# Changes to a nanobody against a peptidase M1 C-terminal domain protein

The target is the peptidase M1 leukotriene A4 hydrolase/aminopeptidase C-terminal domain-containing protein from Boreoeutheria.

Target sequence, possibly a single domain: RAGGATALSAGSGARLSPSPIAGEPLQRELQALAECGLAQQVSAEVAKWVRVNRRPRKRKRKDREEVFEKLLPDQLVLLLEHLLEQKTVTPRTLQSLERIYRLSEQDAEVRHRWCELIVKHKYTKAYRDVERFLQEDQAMGIYLYGELMLSEDPRQQHLALRCFELSREQMDKSSAEVVAEMLF

Starting nanobody, numbered sequentially along the chain: QVQLVESGGGLVQAGGSLRLSCAASESISSFFSMGWFRQAPGPEREFVATIILDDGTTYYRNSVKGRFTISRDNAKNTVYLQMNNMKPEDTAVYYCAAQSTEGGLKAKYFDYWGQGTQVTVSS

Structure prediction before any mutation:
């Protein structure tokens, strides 16, 4: 029972009570250090992307290219959440983000934030990614329909209309009614 | 000056059918979309159906989908609303509207409006 009560949990996590088991404080400390290191990697990558985003379109030759690290899916979510805080992200930066991290091929949590960047910055080249996401993840999609309509951008409104028409019969009734009120 | 003239309204029994027409004073192919809104007692015009005039794509209010059909005749500069299996809740003044440039389908995005035609469905 150490600390919080040791459960019979097989395989992965420990949880637990006030009496420490030998090794549990050390393992918890090692995990905290690993999580700190992973978060520090995200902060460093954010800084690189902010620099890339600020660079003028016409730069002198021989300027060093940024070298981007491979990130875990949870790190990609954090990176994209930080970039969503930026007032503007250029189309060139968005194109590089998608290419370098293969954002269109990531899991739903990463693709959700990628779609939010696409919508916020009206990145029309990637509207197919928004369309695919709305068709594949209708539970998360309701918020994205709201974002598409919020800007009153005609192209985003029509993207939302088309996507809704394709998927409305497969949506649960209450969700379809909420989205319909946003659109009509 | 664009003018839209509705016709075909009137009284119909529940379960019956009615066809509305909207004739435009100029070529309908010059518009982005045309469609129908309706107003029962209350402040807002309710979306009913719209056709995108470039590609023929149609959109319907959910409560009329399967019962109403919007169509067009470019040669006559006319848009039609075929209303089948009508219900008392379909009772309203029906307005034709045209949207000159791309936008959403809420009433505020439509630039030209007809005078309206009364449709009454008796039980």
């Amino acid at each position: 029972r150490a600390g919080g009560a040791t459960a019979l949990s097989a395989g992965s996590g420990a949880r637990l009570s006030p009496s420490p088991i030998a090794g549990e404080p050390l393992q918890r400390e090692l995990q905290a250090l690993a999580e700190c290191g992973l978060a520090q990697q995200v902060s460093a990558e954010v800084a690189k992307w902010v620099r890339v985003n600020r660079r003028p379109r016409k730069r002198k030759r021989k300027d060093r290219e940024e070298v981007f690290e491979k990130l875990l899916p949870d790190q990609l979510v954090l990176l994209l959440e930080h970039l969503l805080e930026q007032k503007t992200v250029t189309p060139r930066t968005l194109q590089s983000l998608e290419r370098i991290y293969r954002l269109s091929e990531q899991d739903a949590e990463v693709r959700h934030r990628w779609c939010e960047l696409i919508v916020k910055h009206k990145y029309t080249k990637a509207y197919r990614d928004v369309e695919r996401f709305l068709q594949e993840d209708q539970a998360m999609g309701i918020y994205l329909y709201g974002e598409l309509m919020l800007s009153e951008d005609p192209r985003q409104q029509h993207l939302a209309l088309r996507c809704f028409e394709l998927s409305r019969e497969q949506m649960d009734k209450s969700s379809a009614e909420v989205v319909a009120e946003m659109l009509f | 000056q664009v003018q839209l003239v509705e016709s075909g309204g009137g009284l119909v029994q529940a379960g019956g059918s009615l066809r509305l027409s909207c004739a435009a004073s100029e070529s309908i192919s010059s518009f982005f979309s045309m469609g129908w809104f309706r107003q029962a007692p209350g402040p807002e015009r309710e979306f009913v159906a719209t056709i995108i005039l470039d590609d023929g794509t149609t959109y319907y209010r959910n409560s009329v989908k399967g019962r109403f059909t919007i169509s067009r005749d470019n040669a006559k500069n006319t848009v039609y609303l075929q209303m089948n299996n009508m219900k008392p809740e379909d009772t309203a003044v029906y307005y034709c509207a045209a949207q000159s440039t791309e936008g959403g389908l809420k009433a505020k995005y439509f630039d030209y409006w007809g005078q309206g035609t009364q449709v009454t469905v008796s039980s």

Every structure and binding outcome here is a computed prediction, and nothing has been measured.

## Round 1: I52E/D54S

With I52E/D54S, both in CDR2, predicted binding is stronger. Ile52 only grazes target His158, whereas Glu52 packs against it and forms a hydrogen bond. Position 54 has no lasting contact as either Asp or Ser.

In CDR3, Glu102 shifts from target Pro154 to a salt bridge with Arg155 and gains a hydrogen bond to His158, while the backbones of binder Gly103 and Gly104 lose their hydrogen bonds to the target. Better pairing with the histidine may explain the gain, but neither change is tested alone. Both are carried forward.

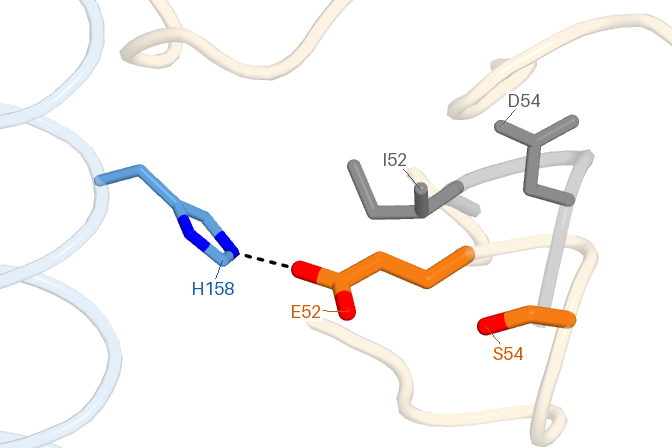
I52E/D54S with target His158, showing old side chains in gray, new ones in orange and target residues in blue. Here and below, any dashes link polar atoms that lie close in one sampled model; some don't hold up in repeat predictions, and the text doesn't count them.

## Round 2: E102Y

E102Y is predicted to bind far worse than the incumbent. Glu102 packs against target Arg155 and His158, with a salt bridge to the first and a hydrogen bond to the second. With tyrosine, the model finds no reliable way to place the nanobody. A bulky neutral ring is probably a poor substitute for a carboxylate here, and Glu102 stays.

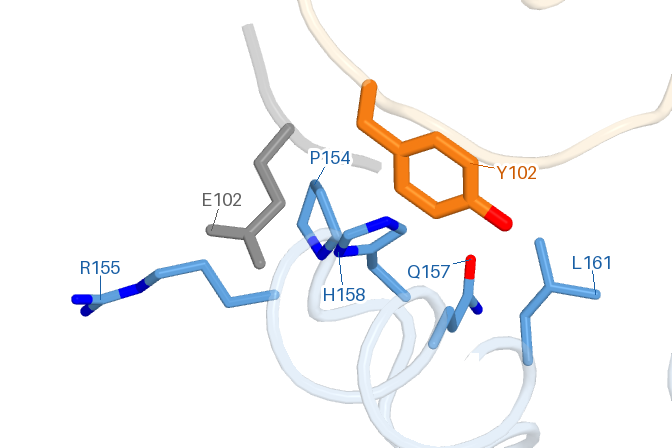
E102Y among target Pro154, Arg155, Gln157, His158 and Leu161.

## Round 3: G104D

The calculation strongly disfavors G104D. Gly104, in CDR3, brushes target Pro154, Gln157, His158 and Leu161, and the aspartate variant yields no trustworthy complex. There may be no room for a side chain, or the loop may need a backbone shape that glycine adopts most easily. The change is dropped.

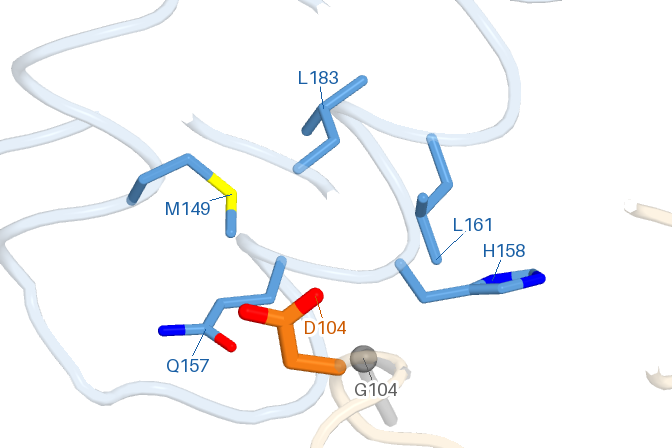
G104D laid onto the incumbent's pose, with target Met149, Gln157, His158, Leu161 and Leu183.

## Round 4: E52K

E52K makes the nanobody much less likely to bind, by the model. Glu52 hydrogen-bonds to target His158, while the lysine variant has no dependable placement. Lysine cannot accept a hydrogen bond through its charged amine, and it would bring positive charge toward a helix that carries target Arg155 and Arg162. Either could contribute, and the incumbent keeps Glu52.

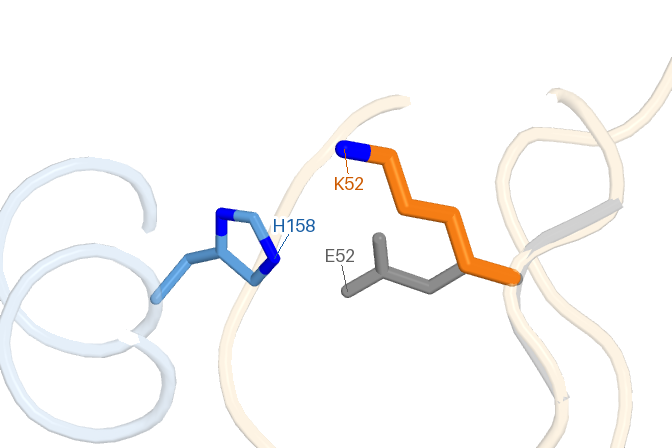
E52K placed on the incumbent's pose beside target His158.

## Round 5: G104E

Predicted affinity decreases sharply with G104E. The glycine's light contacts with the target again give way to an uncertain pose. Glutamate's extra reach does not rescue what aspartate lost, which fits a cramped site, although their shared negative charge could also be responsible. Gly104 remains.

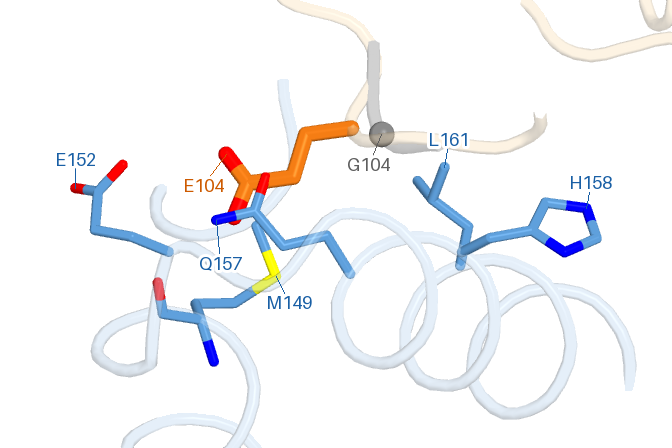
G104E overlaid on the incumbent's pose, with target Met149, Glu152, Gln157, His158 and Leu161.

## Round 6: Y109R

With Y109R, predicted binding is far weaker, and the change is discarded. Tyr109, in CDR3, lies against target Pro154 and Gln157 and hydrogen-bonds to the glutamine. The arginine variant cannot be positioned with confidence. Arginine can donate hydrogen bonds too, so the loss may reflect the missing aromatic ring or the added charge.

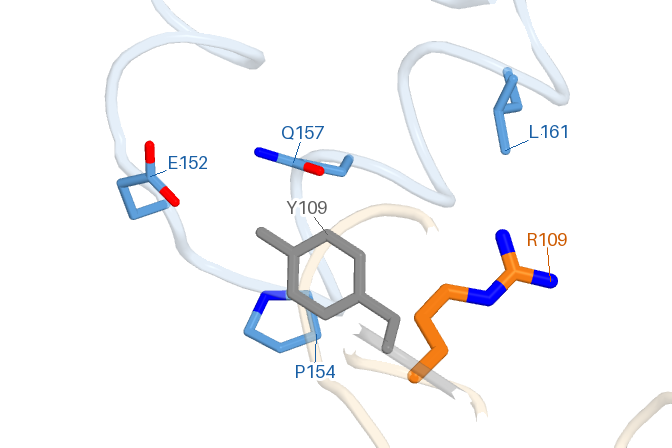
Y109R laid onto the incumbent's pose, with target Glu152, Pro154, Gln157 and Leu161.

## Round 7: L105A

L105A is predicted to bind better and becomes the incumbent. Leu105, in CDR3, packs against target Leu161 and Phe184, and the much smaller alanine keeps both partners. Next door, binder Lys106 gains a hydrogen bond to the backbone of target Met182. Trimming the side chain may let the loop settle closer, a reminder that a hydrophobic patch does not always reward more bulk.

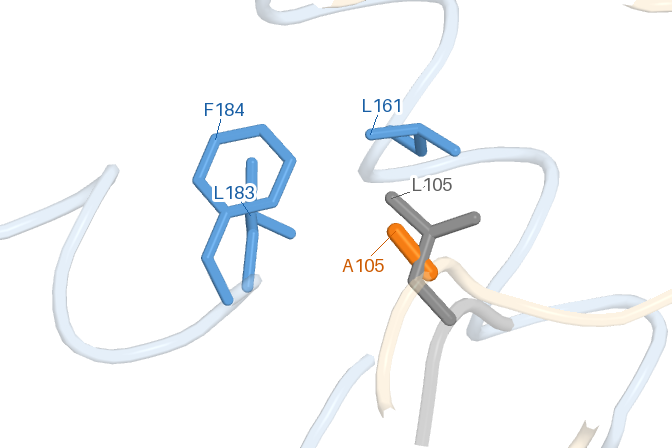
L105A against target Leu161, Leu183 and Phe184.

## Round 8: T57K

T57K leaves predicted affinity about the same. Thr57, in CDR2, makes only glancing contact with target Arg162, and lysine puts a like charge near that arginine. The expected repulsion has little apparent cost, perhaps because a flexible side chain here can turn toward solvent. The incumbent keeps Thr57.

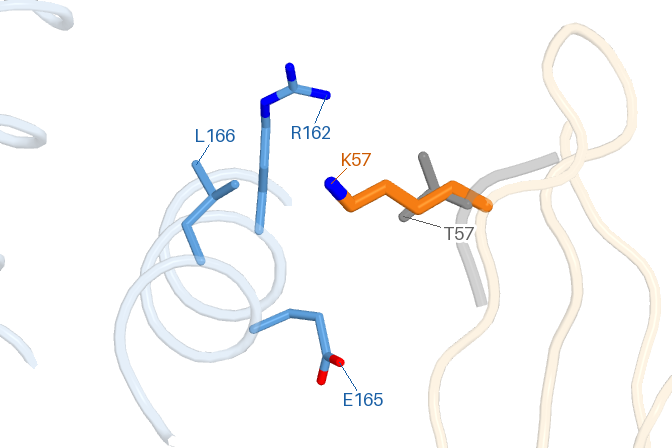
T57K near target Arg162, Glu165 and Leu166.

## Round 9: A105T

A105T is heavily disfavored by the calculation. Ala105 rests on target Leu161 and Phe184, but threonine leaves the model without a convincing complex. Size alone is an unlikely cause, since the larger leucine was accommodated. Threonine's hydroxyl may suit these nonpolar neighbors poorly, and its branch at the beta carbon may strain the loop. Ala105 stays.

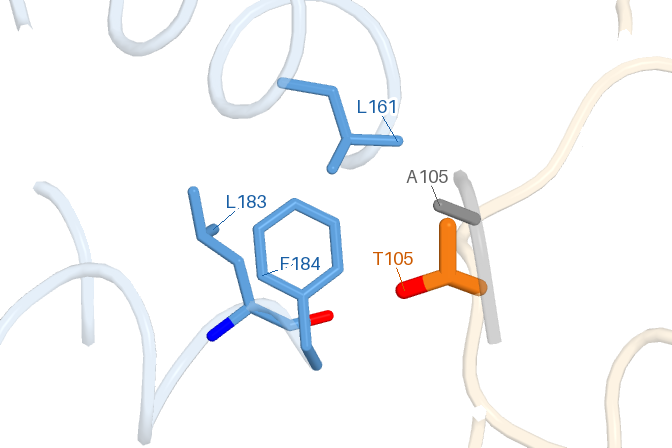
A105T with target Leu161, Leu183 and Phe184.

## Round 10: Y59M

Predicted binding is essentially unchanged by Y59M. Tyr59, in CDR2, packs on target Leu161 and Glu165, and methionine keeps these contacts while reaching Arg162. Binder Thr57 also settles against that arginine, but Tyr109 loses its hydrogen bond to target Gln157. The aromatic ring at position 59 seems dispensable, though with no clear gain the tyrosine is retained.

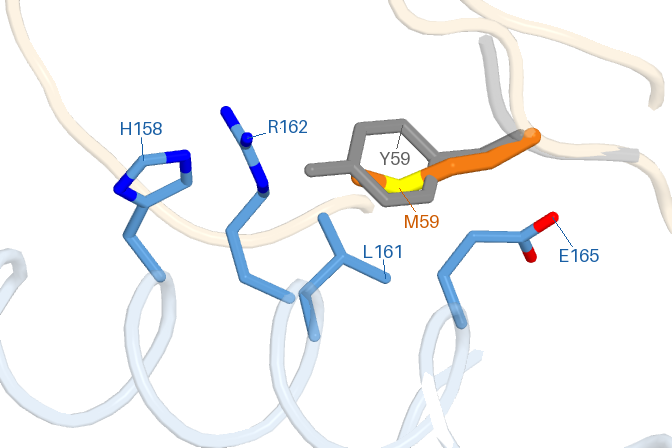
Y59M alongside target His158, Leu161, Arg162 and Glu165.

## Round 11: Y109R

Y109R, now on the design carrying Ala105, is again predicted to bind far worse. In the incumbent, Tyr109 packs against target Gln157 and hydrogen-bonds to it; with arginine, no reliable pose emerges. The same result in both backgrounds strengthens the case for tyrosine, which is kept.

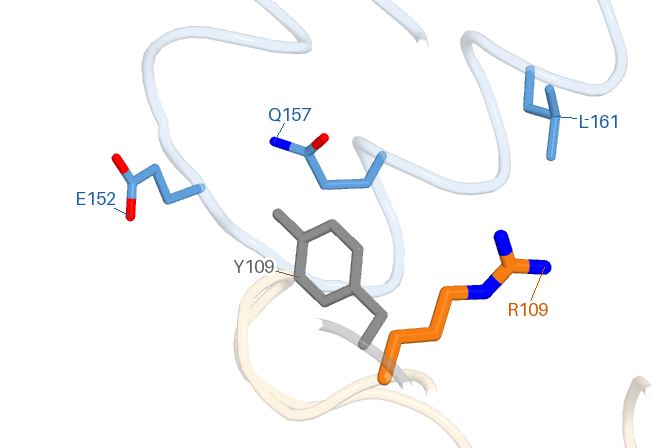
Y109R placed on the incumbent's pose, with target Glu152, Gln157 and Leu161.

## Round 12: Y59K

By the model, Y59K is far less likely to bind. Tyr59 covers target Leu161 and Glu165, and although lysine might be expected to pair with that glutamate, the variant has no credible placement. Methionine is similarly long and was tolerated, which points to the charge, possibly because it would sit near target Leu161 and Arg162. The change is rejected.

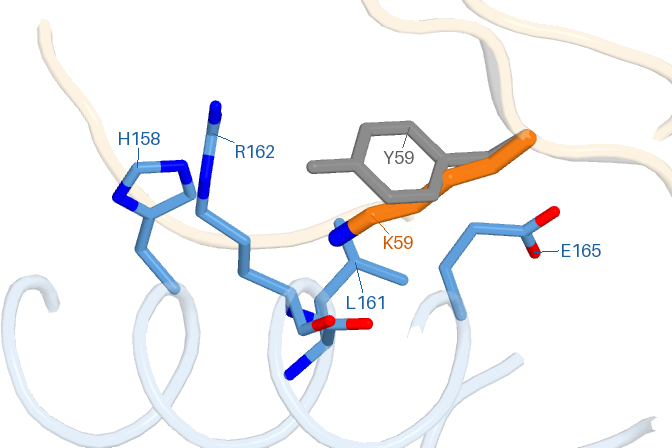
Y59K overlaid on the incumbent's pose, with target His158, Leu161, Arg162 and Glu165.

## Round 13: Y59W/G104K

Predicted affinity decreases steeply with Y59W/G104K. Tyr59's packing on target Leu161 and Glu165 and Gly104's light contacts have no clear counterpart, because the variant's pose is unresolved. The earlier losses at position 104 make the lysine a suspect, but tryptophan is never tested alone and could also be too bulky. Neither change is kept.

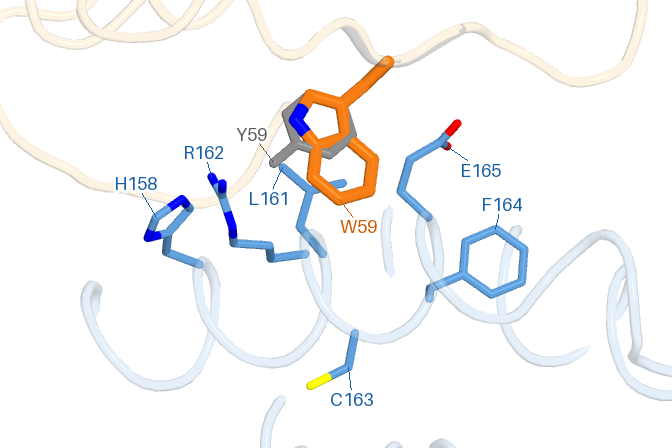
Y59W laid onto the incumbent's pose, with target His158, Leu161, Arg162, Cys163, Phe164 and Glu165.

## Round 14: A105I

A105I gives weaker predicted binding. Isoleucine packs against target Leu161 and Phe184 just as alanine does, so the contacts do not explain the decline. Across the variants here, alanine is preferred over both larger hydrophobic residues, and the polar threonine fares worst. The site seems to suit a small nonpolar side chain, and Ala105 remains.

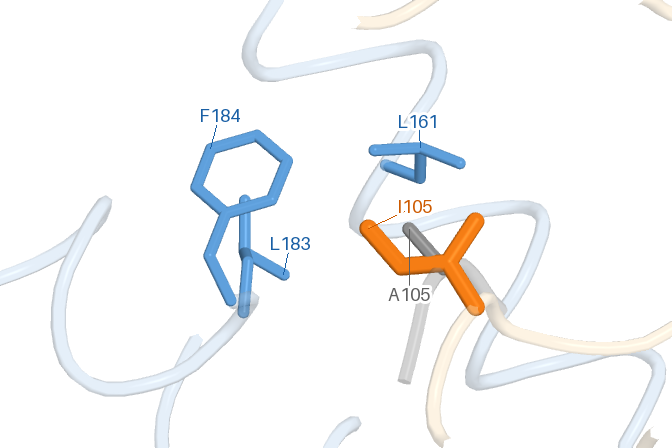
A105I beside target Leu161, Leu183 and Phe184.

## Round 15: Q99R

The calculation favors Q99R, which is carried forward. Gln99, in CDR3, has no persistent contact with the target, and arginine only skims target Pro154. Elsewhere, binder Tyr109 gains a hydrogen bond to target Glu152. So little direct contact hardly accounts for the gain, and the arginine may instead act by adjusting how the loop sits.

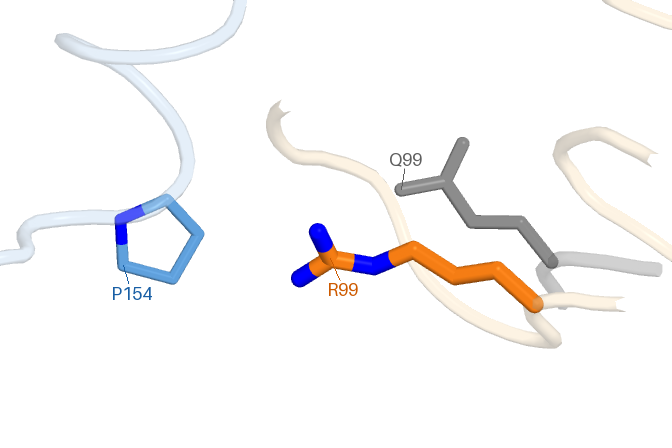
Q99R near target Pro154.

## Round 16: Y59A

Y59A is predicted to bind about as well as the incumbent. Alanine still packs on target Leu161 and Glu165, as tyrosine does. Binder Thr57 gains contact with target Arg162, the backbone of binder Tyr60 hydrogen-bonds to target Glu165, and binder Asn62 hydrogen-bonds to the backbone of target Ala176. These additions may offset the lost ring, but they bring no net advantage, so Tyr59 stays.

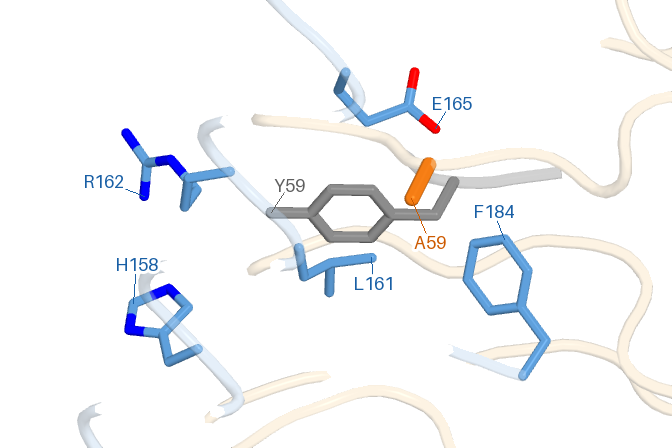
Y59A with target His158, Leu161, Arg162, Glu165 and Phe184.

## The resulting design

The best design overall is the one from round 15, carrying I52E/D54S/Q99R/L105A. It is predicted to bind far better than the starting nanobody, although confidence in its modelled interface is only moderate.

Final sequence: QVQLVESGGGLVQAGGSLRLSCAASESISSFFSMGWFRQAPGPEREFVATIELSDGTTYYRNSVKGRFTISRDNAKNTVYLQMNNMKPEDTAVYYCAARSTEGGAKAKYFDYWGQGTQVTVSS

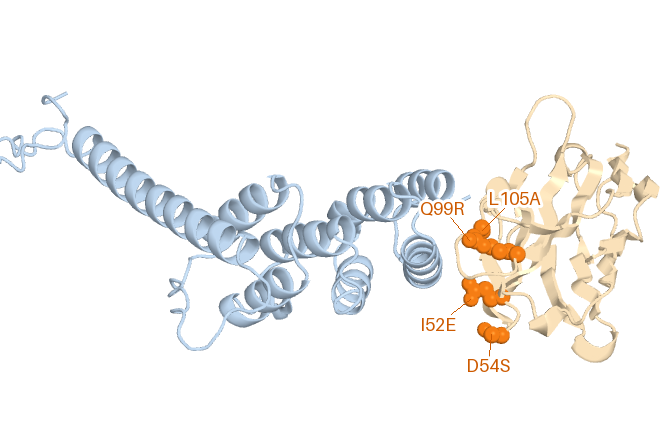
The whole final complex, with the target in pale blue, the binder in pale orange and side chains that differ from the start as orange spheres.

## What this target wants from a binder

The predictions favor acidic partners for target His158. Binder Glu52 and Glu102 both hydrogen-bond to it, Phe32 packs against it, and Glu102 also rests on target Arg155. Lysine at binder position 52 and tyrosine at 102 are strongly disfavored.

At the hydrophobic patch around target Leu161 and Phe184, the calculation prefers a compact CDR3. Keep glycine at 104, where the acidic replacements fare badly, and alanine at 105, avoiding threonine and isoleucine. Binder Phe47 and Lys106 also pack on Phe184, and the lysine hydrogen-bonds to the backbone of target Met182.

Target Glu152 takes a salt bridge from binder Lys108 and a hydrogen bond from Tyr109, which also lies against target Gln157. The model favors keeping that tyrosine and placing arginine at 99, not 109.

Around target Glu165 and Arg168, framework Lys65 forms a salt bridge with the glutamate and Asn62 hydrogen-bonds to the arginine, though neither binder residue is varied. Binder position 59 accepts tyrosine, methionine or alanine, but lysine should be avoided. Overall, the predictions favor charges matched to specific partners and small, uncharged side chains where CDR3 meets the hydrophobic patch.